# Substitutions in a minibinder against a Helicobacter NYN domain-containing protein

Target sequence: MELNSKERKKVALFIDCENISHKLIDDIMERLSDVGEVCVKKAYGDWRNNGIKNWEEGLIKYSIEPIHIITGNRNGDGGSAGKNSSDIKITIDVINTLHSGTMECIALATSDSDFAPLAQEIRAKGIPAIGFGEKKTREDFRKAFTNFEEIGVADKPNSQLYKDKNLIKLLRNAVESTSGDDGKSLVSRVGLWIKNNYLKAASSCGQDSWGDVFKALPDYFEISYSGVNNSVMSVQYRKK

Starting binder sequence: MDEDIREMESDPEGRESVEEWQRILKENGEPYRQSDDPRDREAYRLMYRYALALILRKFRRRIRRRRQ

The two are predicted to dock like this:
């Protein structure tokens, strides 16, 4: 839930560079800027690794603090030493941040489902937990977060949107919560309502806008246009 | 838990994970462990438990894959 007007949520972001692509940093930051002010920004990786070095441009662009993780080198031990260093350090740093009491939202950018208990602990402290991940994630991992954003996904096919009963219920609630006497809601108001109540953007559904999501669900939602040159989009839930 | 640590220490990679966890926890958690404030000591216990549980889950998954 977003506090309106002059108060912006203070957000802490923790990025597991071993388990999420550097190419997604712009998307992560854009989505978080709609949530609040990202005051703490930490990225974890072995910065001597060429793949991890690709993060450097994004870290500079967004003033993200690099946390250097020494991955153990092994001579004859197979190179497994230090594989868990970033996971351990992230866990400790998140708990330290929770203990400080200064942040109002914590975001974890990782595809590693082993962080589910940590996400549950963040929420147990009364703080929203936002997850960002690249792949379809098991539902139990997603449910550990207040909101989980799958990033790097292209548009969802229409058939996938129709199968997502939870999304359709959310959209119905949003439309009904913002509707006027005629049962119609401005799509811009619906979008704001969803962001404020669920910390969710249309891109999490693989669409560029909530208008596009509604256009993809004509059996459930009726779209109408008004204003100059039909520039104002409204939506109404179709009762059967 | 001592049994979980012993389980990991029975394997060379598991032993390295435990040593790494202990090192990072000491470098980052020691002031909280030694604090007179019980809230700081509670933060340390959470750091200890959640980080250990995480590496244990990863260890067990790795062992299962290796046996295949």
């Amino acid at each position: 839930m977003e506090l309106n007007s002059k108060e912006r949520k203070k957000v802490a972001l923790f990025i597991d560079c071993e388990n999420i692509s550097h190419k997604l940093i712009d998307d992560i930051m854009e989505r978080l800027s709609d949530v609040g002010e990202v005051c703490v920004k930490k990225a974890y990786g072995d910065w001597r690794n060429n793949g991890i070095k690709n993060w450097e441009e994004g870290l500079i662009k967004y003033s993200i603090e690099p946390i250097h993780i020494i991955t153990g080198n092994r001579n004859g031990d197979g190179g497994s030493a230090g594989k868990n260093s970033s996971d351990i350090k992230i866990t400790i740093d998140v708990i330290n941040t929770l203990h400080s009491g200064t942040m109002e939202c914590i975001a974890l950018a990782t595809s590693d489902s082993d962080f589910a208990p940590l996400a549950q602990e963040i929420r147990a402290k009364g703080i929203p937990a936002i997850g960002f991940g690249e792949k379809k994630t098991r539902e139990d991992f997603r449910k550990a977060f207040t909101n989980f954003e799958e990033i790097g996904v292209a548009d969802k096919p229409n058939s996938q949107l129709y199968k997502d009963k939870n999304l359709i219920k959310l959209l119905r609630n949003a439309v009904e919560s913002t509707s006027g006497d005629d049962g119609k809601s401005l799509v811009s108001r619906v979008g704001l309502w969803i962001k404020n109540n669920y910390l969710k953007a249309a891109s999490s559904c693989g669409q560029d806008s909530w208008g596009d999501v509604f256009k993809a669900l004509p059996d459930y939602f009726e779209i109408s246009y008004s204003g100059v040159n039909n520039s104002v989009m409204s939506v109404q839930y179709r009762k059967k | 838990m001592d049994e979980d640590i012993r389980e990991m220490e029975s394997d060379p990679e598991g032993r390295e994970s435990v040593e790494e966890w202990q090192r990072i926890l000491k470098e980052n958690g020691e002031p909280y462990r030694q604090s007179d404030d019980p809230r700081d000591r509670e933060a340390y216990r959470l750091m200890y438990r959640y980080a250990l549980a995480l590496i244990l889950r990863k260890f067990r998954r790795r062992i299962r894959r290796r046996r295949q």

All structures and binding effects described here are computed predictions, not measurements.

## Candidate 1: A43I

Problem: Binder Ala43, in helix 3, rests against target His99. Is A43I predicted to make the binder stickier?

Solution: No, less sticky. Ile43 still touches target His99, but binder Asp40 loses its hydrogen bond to that histidine, perhaps because the branched side chain nudges the ring. The starting design stays.

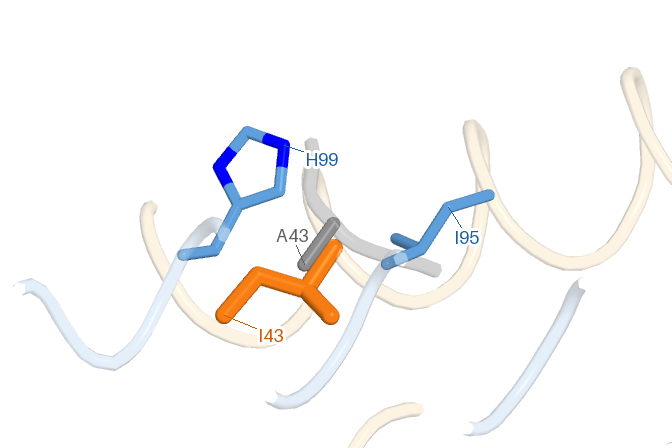
A43I near target Ile95 and His99, with the old side chain gray, the new one orange and target residues blue. Here and below, any dashes link polar atoms that lie close in one sampled model; a bond that most other predictions lack is treated as absent in the text.

## Candidate 2: K58T

Problem: Binder Lys58, in helix 3, forms salt bridges with target Asp87, Asp112 and Asp114. Is K58T favourable for predicted binding?

Solution: No, highly unfavourable, and it is dropped. Thr58 makes only a hydrogen bond to target Asp114. A short, neutral side chain probably cannot satisfy this acidic cluster.

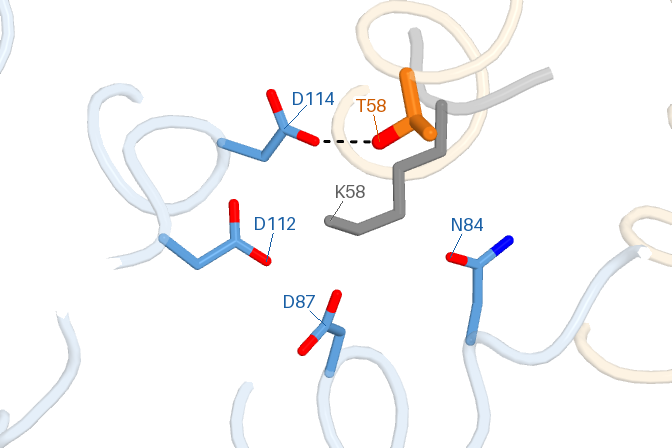
K58T with target Asn84, Asp87, Asp112 and Asp114.

## Candidate 3: M47Y

Problem: Binder Met47, in helix 3, lies against target Ile92, Ile95 and Asn96. Is M47Y bad news for modelled binding?

Solution: Yes, very bad news, so Met47 stays. The binder cannot be placed reliably on the target. A rigid ring may not fit where flexible methionine does.

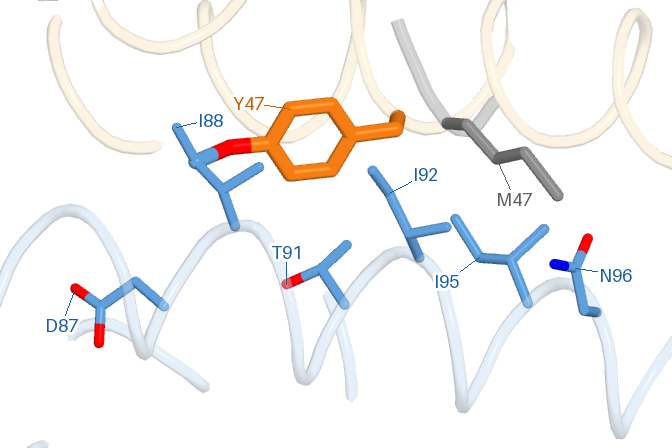
M47Y with target Ile88, Thr91, Ile92, Ile95 and Asn96.

## Candidate 4: N28P

Problem: Binder Asn28, in helix 2, touches and hydrogen-bonds to target Lys89. What is the expected effect of N28P?

Solution: Essentially none, and it is not kept. Pro28 meets target Ile92 instead, while binder Tyr50 reaches target Leu118. These nonpolar contacts may offset the lost bond.

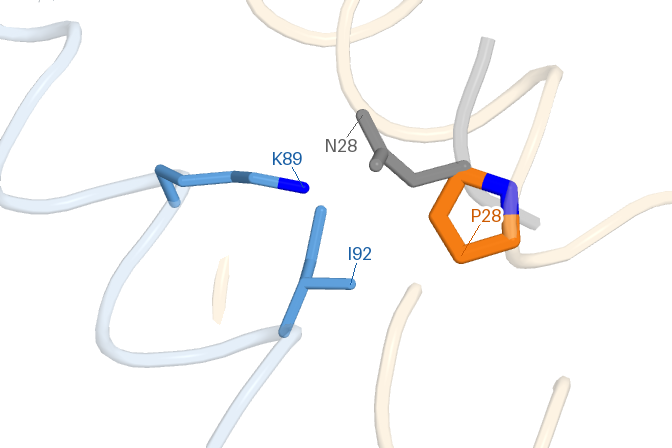
N28P with target Lys89 and Ile92.

## Candidate 5: I24E

Problem: Binder Ile24, in helix 2, contacts target Ser85, Ile88 and Lys89. Does I24E make the modelled binder stickier?

Solution: No, about equally sticky, so it is set aside. Glu24 forms a salt bridge with target Lys89 and still touches Ile88. However, binder Asn28 and Trp21 lose their respective contacts with those residues, plausibly cancelling the gain.

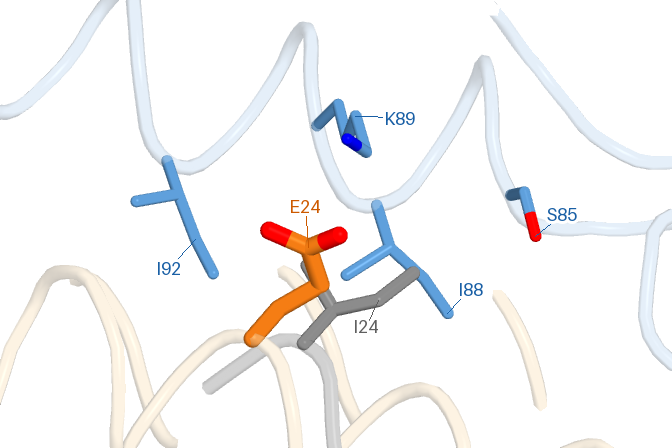
I24E with target Ser85, Ile88, Lys89 and Ile92.

## Candidate 6: E16K+L25R+Y32F

Problem: In binder helix 2, Glu16 hydrogen-bonds to target Ser80 and touches Ala81, Leu25 grazes target Ile92, and Tyr32 hydrogen-bonds to target Asn96 and touches His99. Is E16K+L25R+Y32F predicted to be favourable?

Solution: No, strongly unfavourable, and the set is discarded. No dependable bound structure emerges. Arginine beside the target's nonpolar Ile92 could be costly, but no substitution is tested alone.

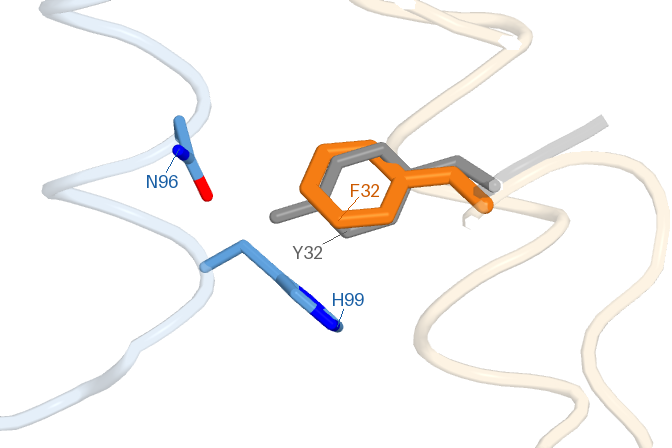
Y32F with target Asn96 and His99.

## Candidate 7: E20Y

Problem: Binder Glu20, in helix 2, hydrogen-bonds to the target's Gly82 backbone and Ser85. Is E20Y bad news for predicted binding?

Solution: Yes, it is bad news, so Glu20 stays. Tyr20 leans on target Ser85 and Ile88 without those bonds. Despite some gains elsewhere, binder Ile24 and Asn28 lose packing against target Lys89, suggesting that the bulky ring disturbs its neighbours.

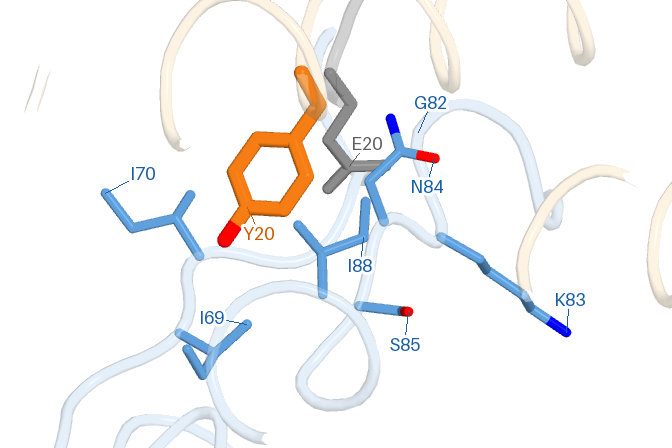
E20Y with target Gly82, Lys83, Asn84, Ser85 and Ile88.

## Candidate 8: I55E

Problem: Binder Ile55, in helix 3, sits against target Asn84 and Ile88. How is I55E expected to affect binding?

Solution: It is expected to diminish binding greatly and is rejected. The binder's placement becomes uncertain. A carboxylate probably suits neither the target's hydrophobic Ile88 nor its nearby Asp87.

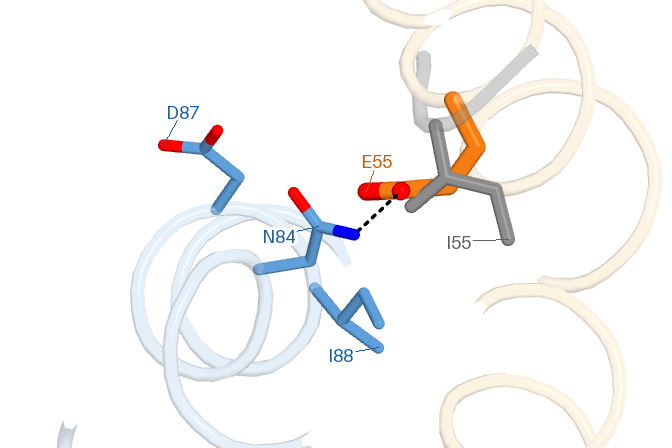
I55E with target Asn84, Asp87 and Ile88.

## Candidate 9: L54I

Problem: Binder Leu54, in helix 3, touches target Asp87 and Phe115. Is the binder predicted to be stickier with L54I?

Solution: Yes, stickier, and this becomes the best design so far. Ile54 keeps both contacts and adds target Asp114, while binder Glu16 gains a hydrogen bond to the target's Ala81 backbone. Branching nearer the backbone may fit this surface more snugly.

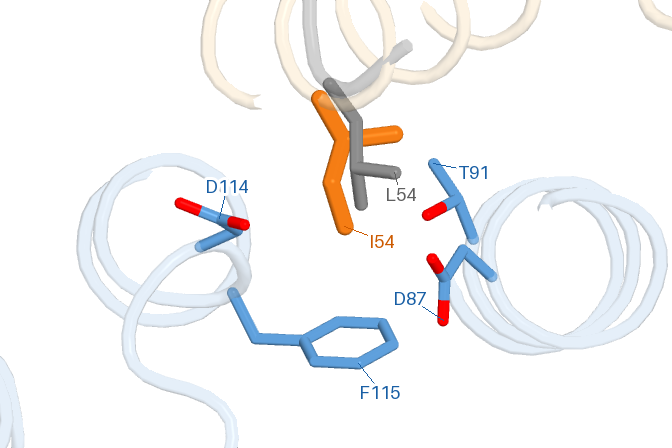
L54I with target Asp87, Thr91, Asp114 and Phe115.

## Candidate 10: A43I+I55V+R61K

Problem: In binder helix 3, Ala43 touches target His99, Ile55 meets target Asn84 and Ile88, and Arg61 pairs with target Asp114. Is A43I+I55V+R61K favourable for computed binding?

Solution: No, very unfavourable against the L54I design, which stays. The new residues keep those partners, and Lys61 adds a hydrogen bond to target Ser113. Target His99 gains binder Leu46 but loses binder Tyr32 and Asp40. Losing Asp40 echoes A43I alone, so that substitution probably contributes.

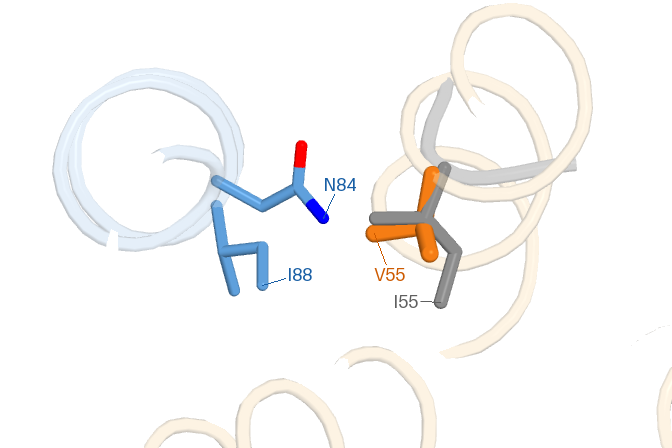
I55V with target Asn84 and Ile88.

## Candidate 11: E13Q+R39L+A51K

Problem: Binder Glu13, in helix 2, forms a salt bridge with target Lys83. In binder helix 3, Arg39 brushes target His99 and Ala51 rests on target Ile88. Is E13Q+R39L+A51K bad news for predicted binding?

Solution: Yes, very bad news, and none is kept. The complex has no trustworthy arrangement. A long, charged lysine may crowd target Ile88, although removing the salt bridge could also matter.

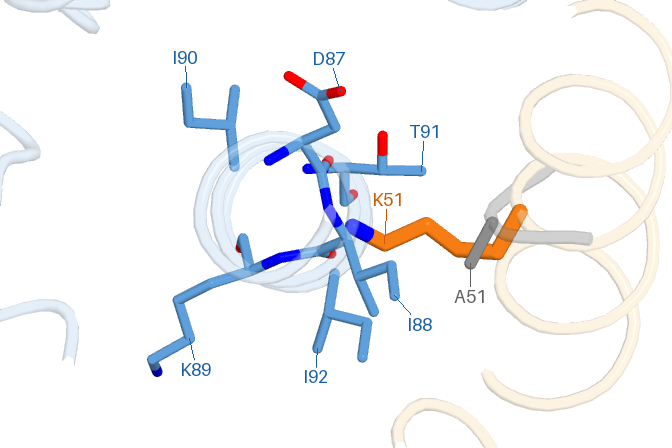
A51K laid onto the earlier design's pose, with target Asp87, Ile88, Thr91 and Ile92.

## Candidate 12: S17D+I24V+L46E

Problem: In binder helix 2, Ser17 hydrogen-bonds to target Asn84, and Ile24 touches target Ser85 and Ile88. Binder Leu46, in helix 3, contacts target Ile95. What is the expected effect of S17D+I24V+L46E?

Solution: It is expected to enhance binding, and all three join L54I in the best design so far. The old partners remain, and Asp17 adds a salt bridge with target Lys83. Glu46 pairs with target Lys125 and hydrogen-bonds to target His99, despite approaching the target's like-charged Glu121. Matching both lysines plausibly helps, but the individual contributions are unresolved.

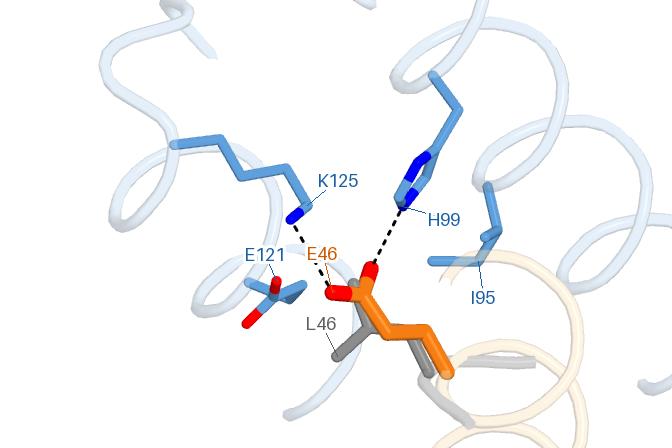
L46E with target Ile95, His99, Glu121 and Lys125.

## Candidate 13: L25F+E42L+A43P

Problem: Binder Leu25, in helix 2, now contacts target Ile92. In binder helix 3, Glu42 skims target His99 and Ala43 lies against it. Does L25F+E42L+A43P make the modelled binder stickier?

Solution: No, much less sticky, so the set is dropped. Phe25 meets target Ile92, and Leu42 and Pro43 both touch target His99. These contacts do not explain the decline, though proline may strain the helix.

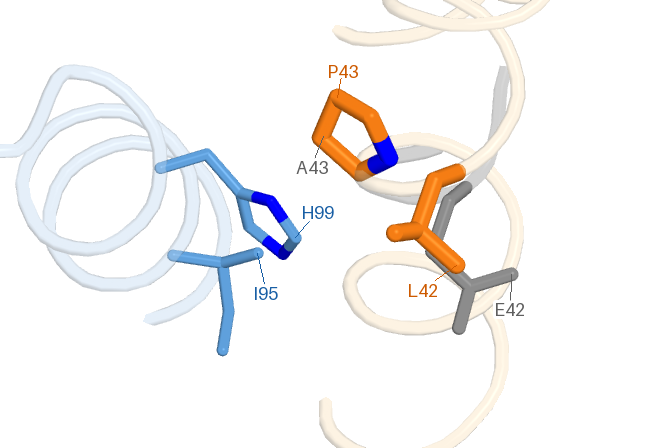
E42L+A43P with target Ile95 and His99.

## Candidate 14: R61K

Problem: Binder Arg61, in helix 3, forms a salt bridge with target Asp114. Is R61K alone predicted to be favourable?

Solution: It is about neutral and is not adopted. Lys61 keeps the bridge and hydrogen-bonds to target Ser113, so either positive residue seems adequate. This points to A43I, perhaps with I55V, as the trouble in candidate 10.

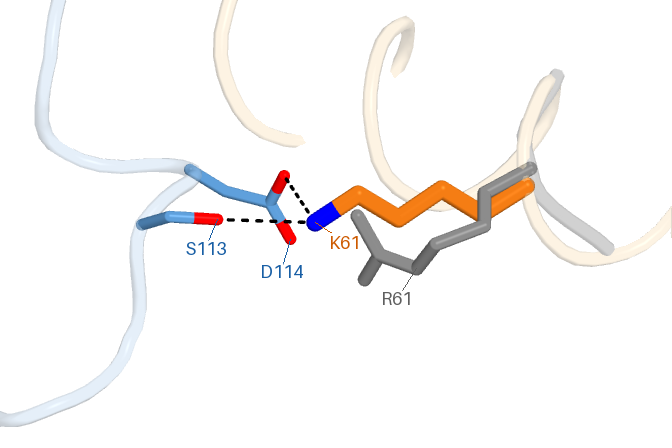
R61K with target Ser113 and Asp114.

## Candidate 15: Y50T

Problem: Binder Tyr50, in helix 3, touches target Pro117 and Glu121, hydrogen-bonding to the latter. Is Y50T bad news for computed binding?

Solution: No, it is good news, and Y50T enters the best design so far. Thr50 gives up target Glu121 but nestles among target Thr91, Ile95, Pro117 and Leu118. Binder Ile54 gains packing against target Pro117, and binder Lys58 against target Asp87. The smaller residue may let the helix settle closer.

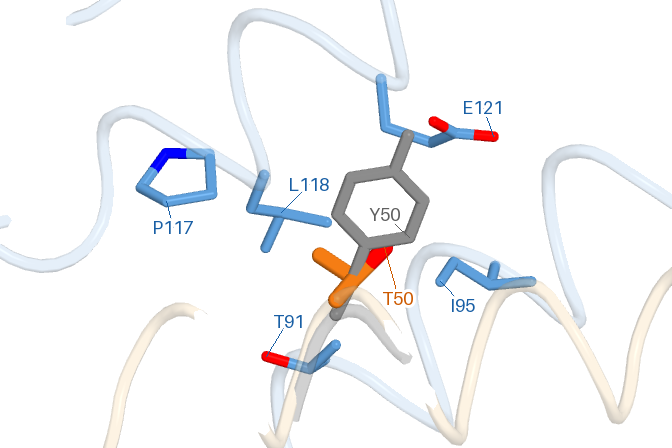
Y50T with target Thr91, Ile95, Pro117, Leu118 and Glu121.

## Candidate 16: K58I

Problem: Binder Lys58, in helix 3, still bridges target Asp87, Asp112 and Asp114. What is K58I expected to do?

Solution: It is expected to diminish binding sharply, so Lys58 stays. Ile58 merely touches target Asp114, and binder Arg57 loses its salt bridge there. Together with K58T, this suggests that the site needs lysine's charge and reach.

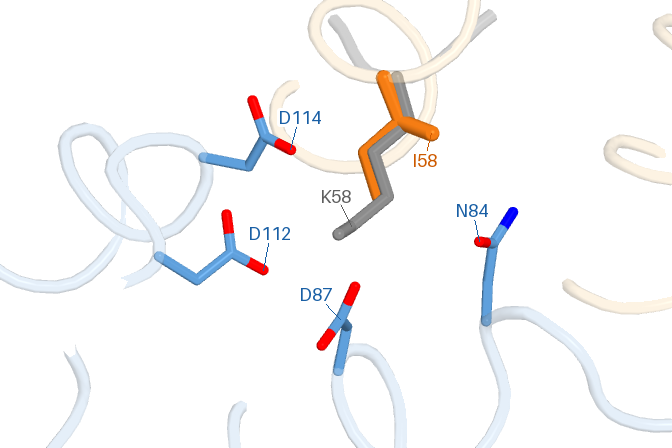
K58I with target Asn84, Asp87, Asp112 and Asp114.

## Candidate 17: E20T+L25M+Y32F

Problem: In binder helix 2, Glu20 hydrogen-bonds to the target backbone from Gly82 to Ser85, Leu25 touches target Ile92, and Tyr32 hydrogen-bonds to target Asn96. Is E20T+L25M+Y32F predicted to make the binder stickier?

Solution: No, about equally sticky, and it is not carried forward. Thr20 only grazes the target, while Met25 and Phe32 rest on target Ile92 and Asn96 respectively. The lost hydrogen bonds appear dispensable or compensated. Tolerance of Y32F here hints that E16K or L25R hurt candidate 6.

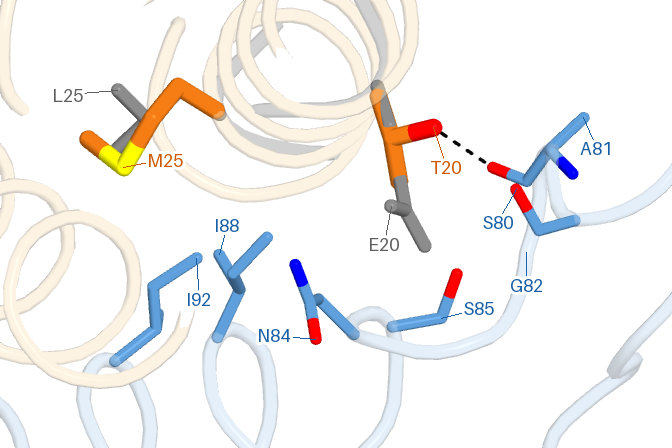
E20T+L25M with target Ala81, Gly82, Ser85, Ile88 and Ile92.

## The design with S17D+I24V+L46E+Y50T+L54I

Candidate 15 is the best overall. It is predicted to bind far better than the starting design, with a confidently modelled interface.

Final sequence: MDEDIREMESDPEGREDVEEWQRVLKENGEPYRQSDDPRDREAYREMYRTALAIILRKFRRRIRRRRQ

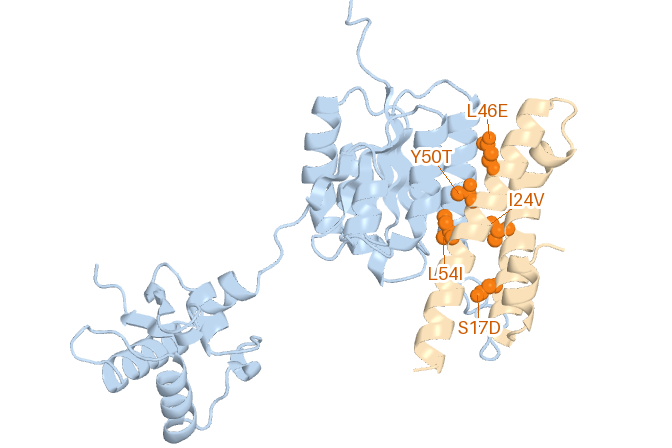
The whole final complex, with the target pale blue, the binder pale orange and side chains that differ from the start as orange spheres.

## What this target wants from a binder

The predictions favour long, positive side chains facing target Asp87, Asp112 and Asp114: binder Lys58 above all, supported by Arg57 and either arginine or lysine at 61. They also favour binder Asp17 and Glu46 opposite target Lys83 and Lys125, though these are tested only together, alongside Val24.

Along the largely nonpolar surface from target Ile88, Ile92 and Ile95 to Phe115 and Pro117, they favour flexible Met47, compact Thr50, and branched Ile54 and Ile55 on the binder. Binder positions 24 and 28 appear more tolerant.

They disfavour short, neutral residues at binder position 58, tyrosine at 20 or 47, glutamate at 55 and isoleucine at 43. Binder Pro43, Lys51, Lys16 and Arg25 are also suspect, but only on the evidence of combined substitutions.